Biochemist: The target is bacterial holo-[acyl-carrier-protein] synthase.

Target sequence: MIRGIGIDIIEVARIEANIHKYGQKFLDKVFTEEEQKYCQSFRQSSKNFAGRFAAKEAVVKALGTGLTGGLSWTDLAILNNEQGKPYLALTDTFKKHFKNPLIHISISHCQEYATATAIWEE

Starting nanobody, numbered sequentially along the chain: QVQLQESGGGLVQPGGSLRLSCAASGFTLSNDFMSWVRQAPGEGREWVSFIFVRRGKAYYADSVKGRFTIARDNVKNTLYLLMDSLKSDDTAVYYCAKDGRDALKMNFDYWGQGTQVTVSS

Modelled complex:
């Protein structure tokens, strides 16, 4: 049974602008060190950051409450398996707060935009 | 409700030291990122230090790097600014500030009342 659905779309240029304006502070607010290392391994890293941003926003929208209590953006991570496919990783803090949620994500992007969907299932 | 209360300011001679405290209530400090910001007379607000409290990762403005240290005590729910080698240019009202939750904005939604630091001989 689907408990929530979220979608987000973001201009890659907005992510580029935030990285340019705020630098490491912005990256550290939104992305884990592992996510940053992965994205920065690509020459056009802003598309990868934008995809992860959209996915995190979509997850939060699917949950419907925002980031509440002691949660932060780095309690969610978009990681890649050995085949390069993205998946959602959650901290123990996040899992405890939402009682081990089962969440599926999908990410797509083009030159100018990244979009993501999230489905909270149970 | 979120409240921040700074203390520990005062008059100090150049080269001296102070420790500022920011007591937080209405939220758990360990789960947020926090900043110290200062405002000299007739000037705009200047960012001083920034910490991701849970990770303990801290950042400093070039003007204070090496002299100031941001720290926290999660049991007391208190943020600190340890200020060494103080200069007259450090004279200002010092505020602590709590992060706004918007992922694309690097701004702060809650501010304390400020504590005055005066460095003069």
């Amino acid at each position: 049974m689907i408990r929530g659905i979220g979608i987000d779309i973001i201009e890659v240029a907005r992510i580029e602008a935030n990285i340019h304006k705020y630098g490491q502070k912005f990256l550290d607010k939104v992305f884990t060190e592992e996510e940053q290392k992965y994205c920065q391994s690509f020459r056009q890293s802003s598309k990868n950051f934008a995809g992860r941003f959209a996915a995190k926003e979509a997850v939060v929208k699917a949950l419907g409450t925002g980031l509440t209590g002691g949660l932060s953006w780095t309690d969610l991570a978009i990681l890649n398996n050995e085949q390069g496919k993205p998946y959602l990783a959650l901290t123990d803090t996040f899992k405890k707060h939402f009682k081990n949620p089962l969440i599926h994500i999908s990410i797509s992007h083009c030159q100018e935009y990244a979009t993501a969907t999230a489905i909270w299932e149970e | 409700q979120v409240q921040l209360q700074e203390s520990g300011g005062g008059l100090v001679q150049p080269g001296g030291s102070l420790r500022l405290s920011c007591a937080a209530s209405g939220f758990t400090l360990s789960n947020d990122f926090m900043s110290w910001v200062r405002q000299a007379p007739g000037e705009g607000r200047e960012w001083v230090s920034f910490i991701f409290v849970r990770r303990g990762k801290a950042y400093y403005a070039d003007s204070v790097k090496g002299r100031f240290t941001i720290a926290r005590d999660n049991v007391k729910n208190t943020l600190y600014l340890l200020m060494d080698s103080l200069k007259s240019d450090d004279t200002a009202v010092y505020y602590c500030a709590k992060d706004g939750r918007d992922a694309l904005k690097m701004n702060f939604d809650y501010w304390g009342q400020g504590t005055q630091v005066t460095v003069s001989s």

Structural biologist: Every structure and outcome here comes from comparing computed models, with nothing measured.

Biochemist: What does tryptophan in place of Leu104, in the nanobody's CDR3, do?

Structural biologist: That candidate is predicted to bind more tightly and becomes the reference. Leucine rests against the target's Phe26 and Phe53. Tryptophan gives up Phe26 but spreads across Ile10, Arg14, Ile15, Asn18 and Phe53, keeping the backbone hydrogen bond to Asn18. Its broad ring probably fills this largely nonpolar patch better.

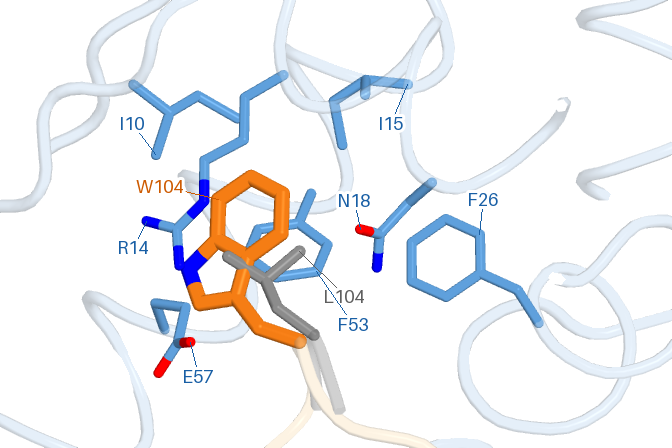
Tryptophan (orange) in place of Leu104 (gray), with target residues in blue, including Ile10, Arg14, Ile15, Asn18, Phe26 and Phe53. Only one of the repeated predictions is pictured each time, with dashes for its possible hydrogen bonds; some don't hold up in repeat predictions, and the text doesn't count them.

Biochemist: And serine in place of Trp104?

Structural biologist: Predicted affinity decreases, so tryptophan stays. The model cannot place this candidate reliably, which leaves its contacts unknown. A small polar side chain presumably cannot cover the surface that the ring does.

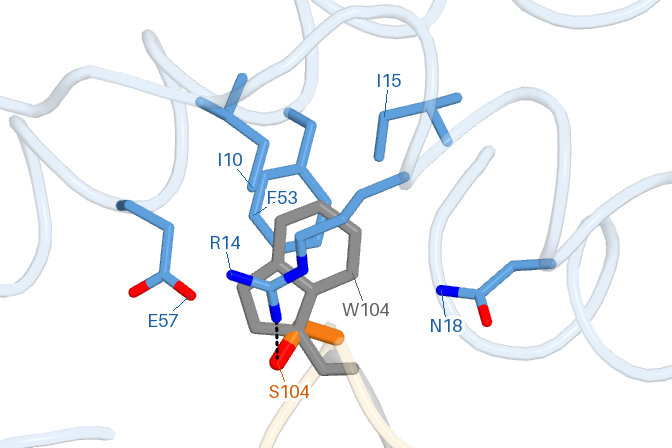
Serine in place of Trp104, with the target's Ile10, Arg14, Ile15, Asn18 and Phe53.

Biochemist: What about aspartate in place of Trp104?

Structural biologist: It comes out far behind the reference in the prediction. Again the modelled arrangement is too uncertain to read. My inference is that it loses the ring's packing and also brings a charge, costly to strip of water, to a greasy patch.

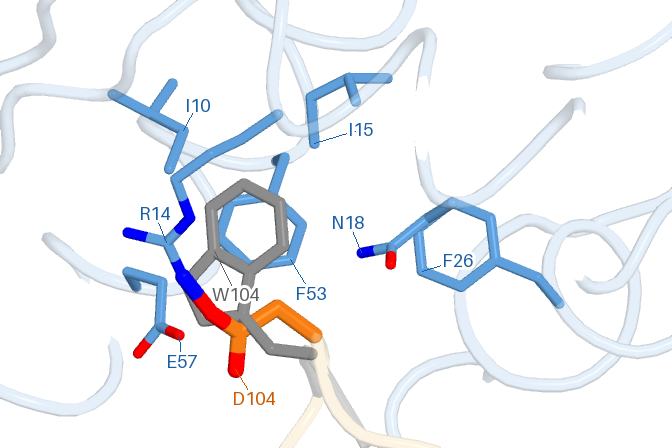
Aspartate in place of Trp104, with the target's Ile10, Ile15, Phe26, Phe53 and Glu57.

Biochemist: Suppose we combine isoleucine in place of Phe33, in CDR1, with proline in place of Ala103, in CDR3.

Structural biologist: Together they are expected to help, and both enter the reference. Isoleucine lies against the target's Lys29 as phenylalanine does, and proline keeps alanine's contacts with the target's Phe53 and Trp73. Those unchanged partners don't explain the gain. Proline may stiffen the loop, but neither mutation can be credited separately.

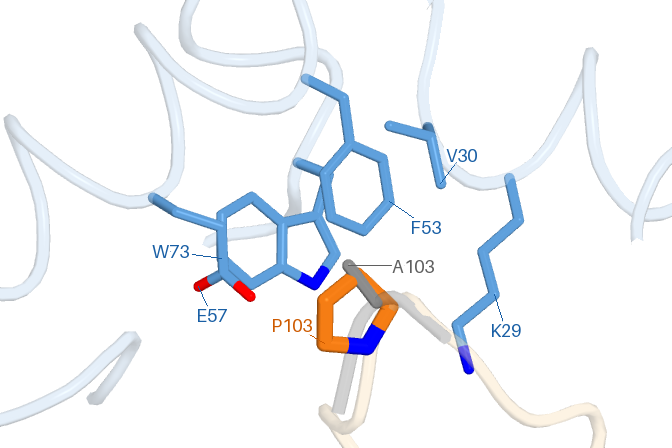
Proline in place of Ala103, near the target's Lys29, Phe53 and Trp73.

Biochemist: How does glutamine in place of Phe50, in CDR2, fare?

Structural biologist: Predicted affinity is about the same, so the reference keeps phenylalanine. The ring leans on the target's Lys25, whereas glutamine only grazes it. Meanwhile the binder's Arg55 gains a salt bridge to the target's Asp28, which may offset the lost packing.

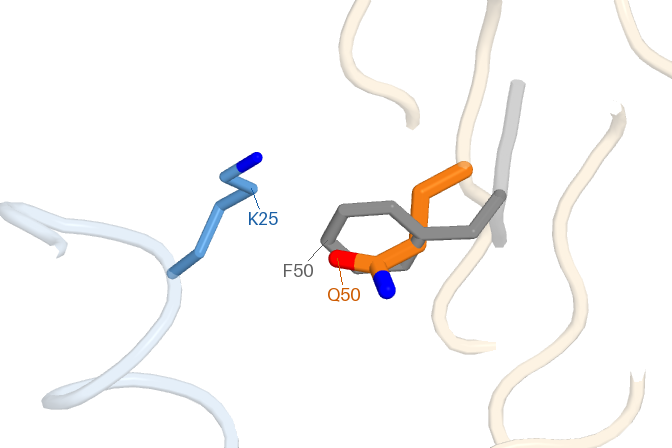
Glutamine in place of Phe50, beside the target's Lys25.

Biochemist: In the same loop, what about serine in place of Phe52?

Structural biologist: This candidate is predicted to bind more weakly and is set aside. Phenylalanine covers the target's Asp28 and Lys29, while serine touches and hydrogen-bonds to Asp28 alone. Nearby, the binder's Lys57 loses its packing and salt bridge with Asp28, and its Arg55 trades a hydrogen bond to that residue's backbone for a salt bridge. The binder's Ile33 and Ser35 pick up the target's Lys25, apparently without making good the losses.

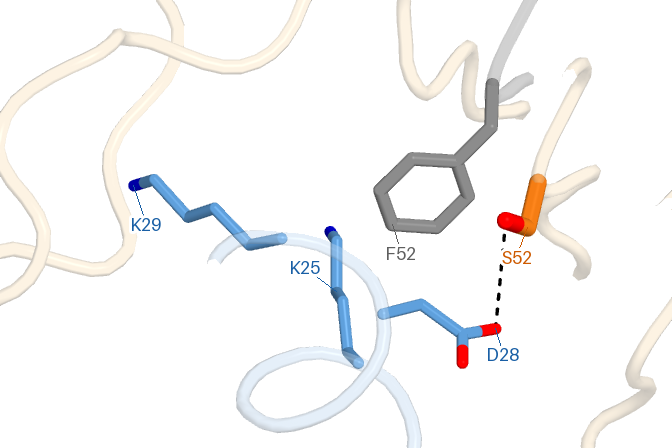
Serine in place of Phe52, with the target's Lys25, Asp28 and Lys29.

Biochemist: And asparagine in place of Arg54, also in CDR2?

Structural biologist: It comes out level in the prediction, and arginine is retained. The salt bridge to the target's Asp75 disappears, and asparagine merely brushes Ser72 and Thr74. That bridge may be worth little, as is common where water competes for the charges.

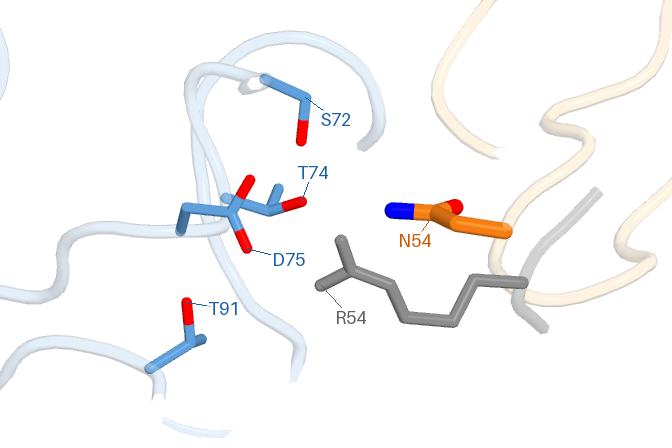
Asparagine in place of Arg54, near the target's Ser72, Thr74 and Asp75.

Biochemist: What happens with aspartate in place of Phe50?

Structural biologist: Predicted affinity increases, making this the new reference. Packing against the target's Lys25 gives way to a salt bridge with it. Since neutral glutamine makes little difference here, the negative charge is the likely reason. Neighbours may contribute too: the binder's Phe52 now reaches Lys25, and its Arg55 gains a salt bridge to the target's Asp28 and a hydrogen bond to the backbone of the target's Phe31.

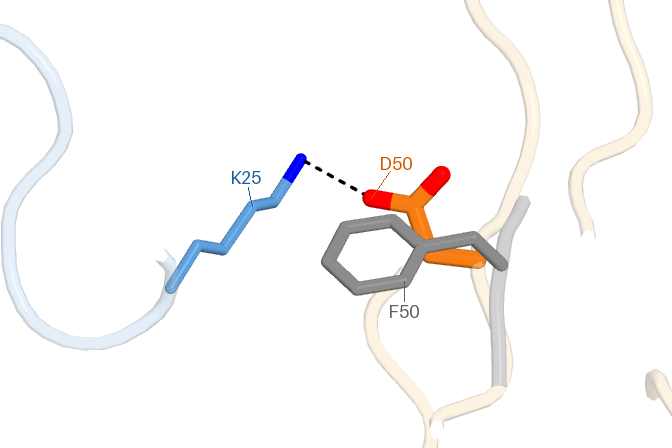
Aspartate in place of Phe50, beside the target's Lys25.

Biochemist: Back in CDR3, what does glutamate in place of Pro103 do?

Structural biologist: It is expected to hurt, so proline remains. Glutamate still sits against the target's Phe53 and Trp73, but it brings its negative charge close to the target's Glu57. Repulsion plausibly outweighs a new hydrogen bond from the binder's Arg101 to the backbone of the target's Leu67.

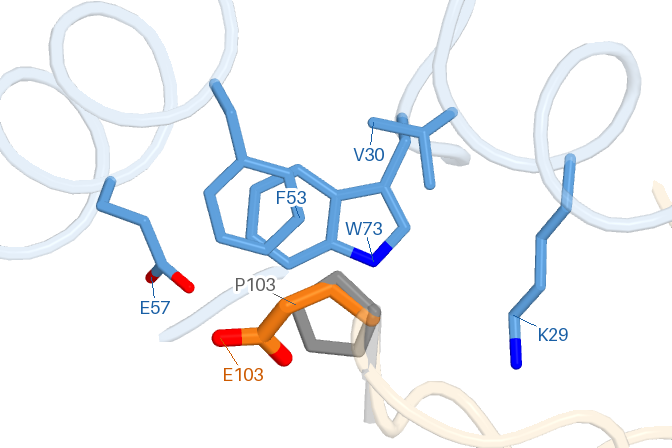
Glutamate in place of Pro103, with the target's Phe53, Glu57 and Trp73.

Biochemist: Next door, how about serine in place of Asp102?

Structural biologist: The prediction is essentially unchanged, and so the reference stands. Either residue makes a backbone hydrogen bond to the target's Lys29, which may be why the side chain matters little. The binder's Arg55 gains a salt bridge to the target's Glu33, with no evident net benefit.

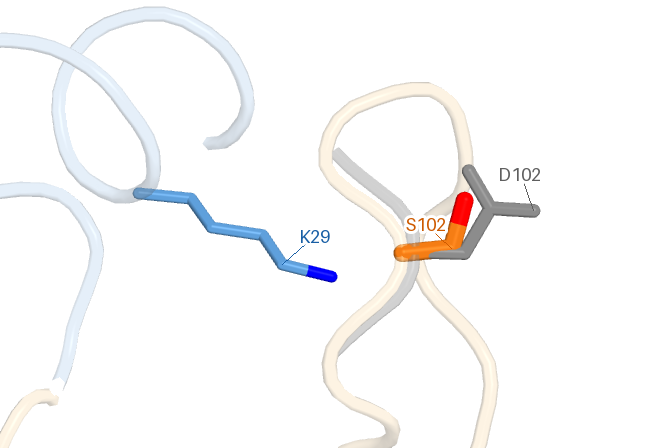
Serine in place of Asp102, beside the target's Lys29.

Biochemist: What of proline in place of Val53, in CDR2?

Structural biologist: It comes out ahead in the prediction and is carried forward. Neither residue makes lasting contact with the target. The binder's Arg55, however, leaves the target's Asp28 and forms a salt bridge with Glu33. Proline may reshape or steady the loop, but the contacts don't settle it, since the same bridge appears in the previous candidate without a gain.

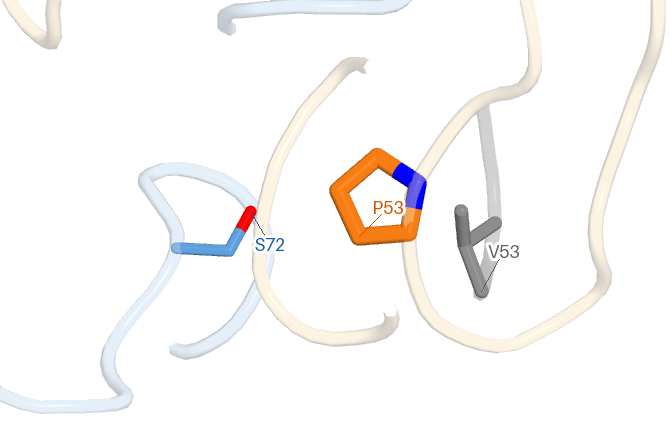
Proline in place of Val53, with the target's Ser72.

Biochemist: And tryptophan in place of Asp50?

Structural biologist: The nanobody is predicted to bind more weakly, so aspartate stays. Tryptophan lies along the target's Lys25 but cannot form the salt bridge. As with phenylalanine, an aromatic surface seems to suit this lysine less than an opposite charge does.

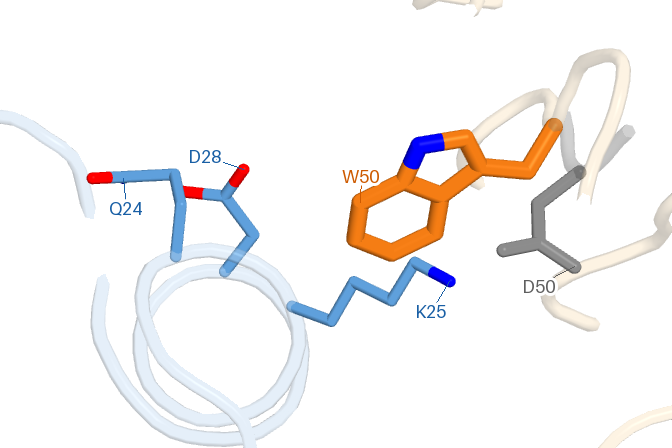
Tryptophan in place of Asp50, near the target's Gln24, Lys25 and Asp28.

Biochemist: How does glycine in place of Arg54 compare?

Structural biologist: It is expected to make little difference and is not adopted. In the reference, arginine pairs with the target's Asp75 and hydrogen-bonds to the backbone of Gly70, while glycine has no consistent partner. Together with the asparagine result, this suggests those contacts are dispensable.

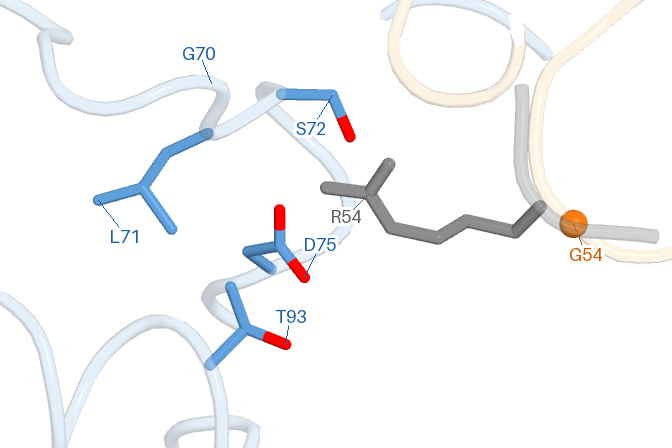
Glycine in place of Arg54, with the target's Gly70, Ser72 and Asp75.

Biochemist: In CDR1, what about threonine in place of Asn31?

Structural biologist: Predicted affinity holds roughly steady, and the reference keeps asparagine. Both small polar residues rest on Gly70 in a target loop, so they appear to do the same job.

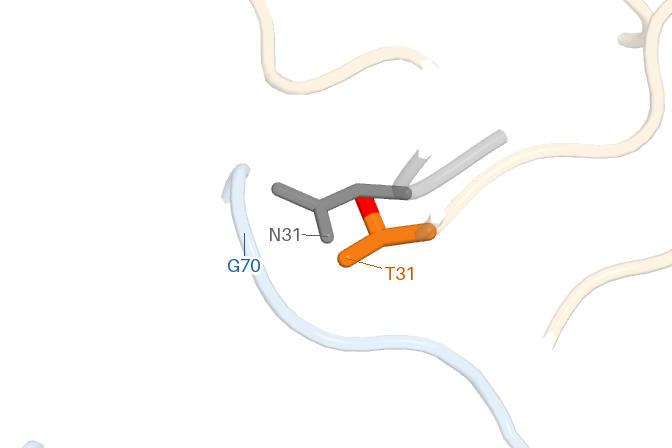
Threonine in place of Asn31, beside the target's Gly70.

Biochemist: What does serine in place of Trp104 do in the current reference?

Structural biologist: It comes out behind in the prediction, as it does in the earlier background. Serine only skims the target's Arg14, Asn18 and Phe53, and the packing against Ile10 and Ile15 and the backbone hydrogen bond to Asn18 are gone. The mutations adopted since then apparently cannot stand in for the ring, so tryptophan is kept.

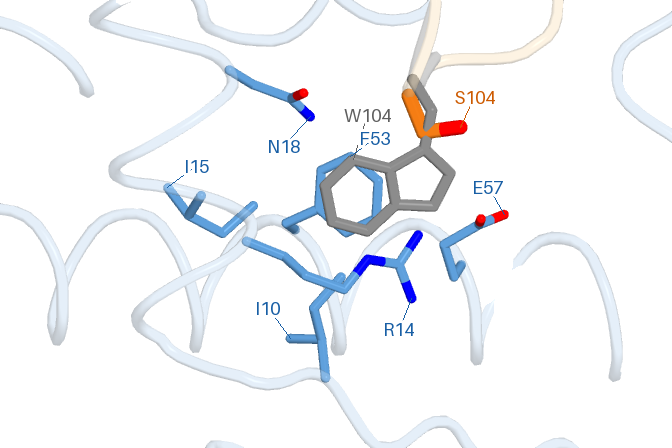
Serine in place of Trp104, with the target's Ile10, Arg14, Ile15, Asn18 and Phe53.

Biochemist: Which candidate ranks highest overall?

Structural biologist: The one carrying Ile33, Asp50, Pro53, Pro103 and Trp104. It is predicted to bind far more tightly than the starting nanobody, and its interface is modelled with confidence.

Its sequence is: QVQLQESGGGLVQPGGSLRLSCAASGFTLSNDIMSWVRQAPGEGREWVSDIFPRRGKAYYADSVKGRFTIARDNVKNTLYLLMDSLKSDDTAVYYCAKDGRDPWKMNFDYWGQGTQVTVSS

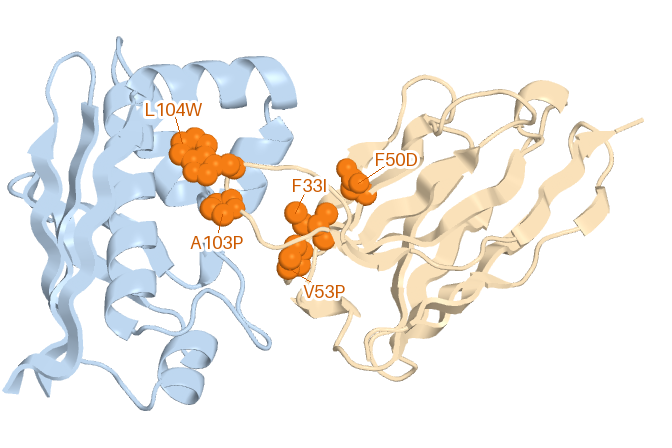
The whole final complex, with the target pale blue, the binder pale orange and the side chains that differ from the start as orange spheres.

Biochemist: So what does this target want from a binder?

Structural biologist: The predictions favor a large aromatic side chain at binder position 104, against the target's Ile10, Ile15 and Phe53, and a compact nonpolar one at 103, against Phe53 and Trp73. They favor a negative charge at 50, facing the target's Lys25, and phenylalanine over serine at 52. Proline is preferred to valine at 53, probably indirectly, while the binder's Ile33 and Pro103 are supported as an improvement only as a pair.

The modelled interface also holds the target's Lys29 through a salt bridge from the binder's Asp99 and backbone hydrogen bonds from CDR3, though no candidate isolates their worth. Binder positions 31, 54 and 102 tolerate the mutations tried. What the predictions disfavor is a small polar residue at 104, especially an acidic one, a negative charge at 103 near the target's Glu57, losing the ring at 52, and trading the salt bridge at 50 for bulk.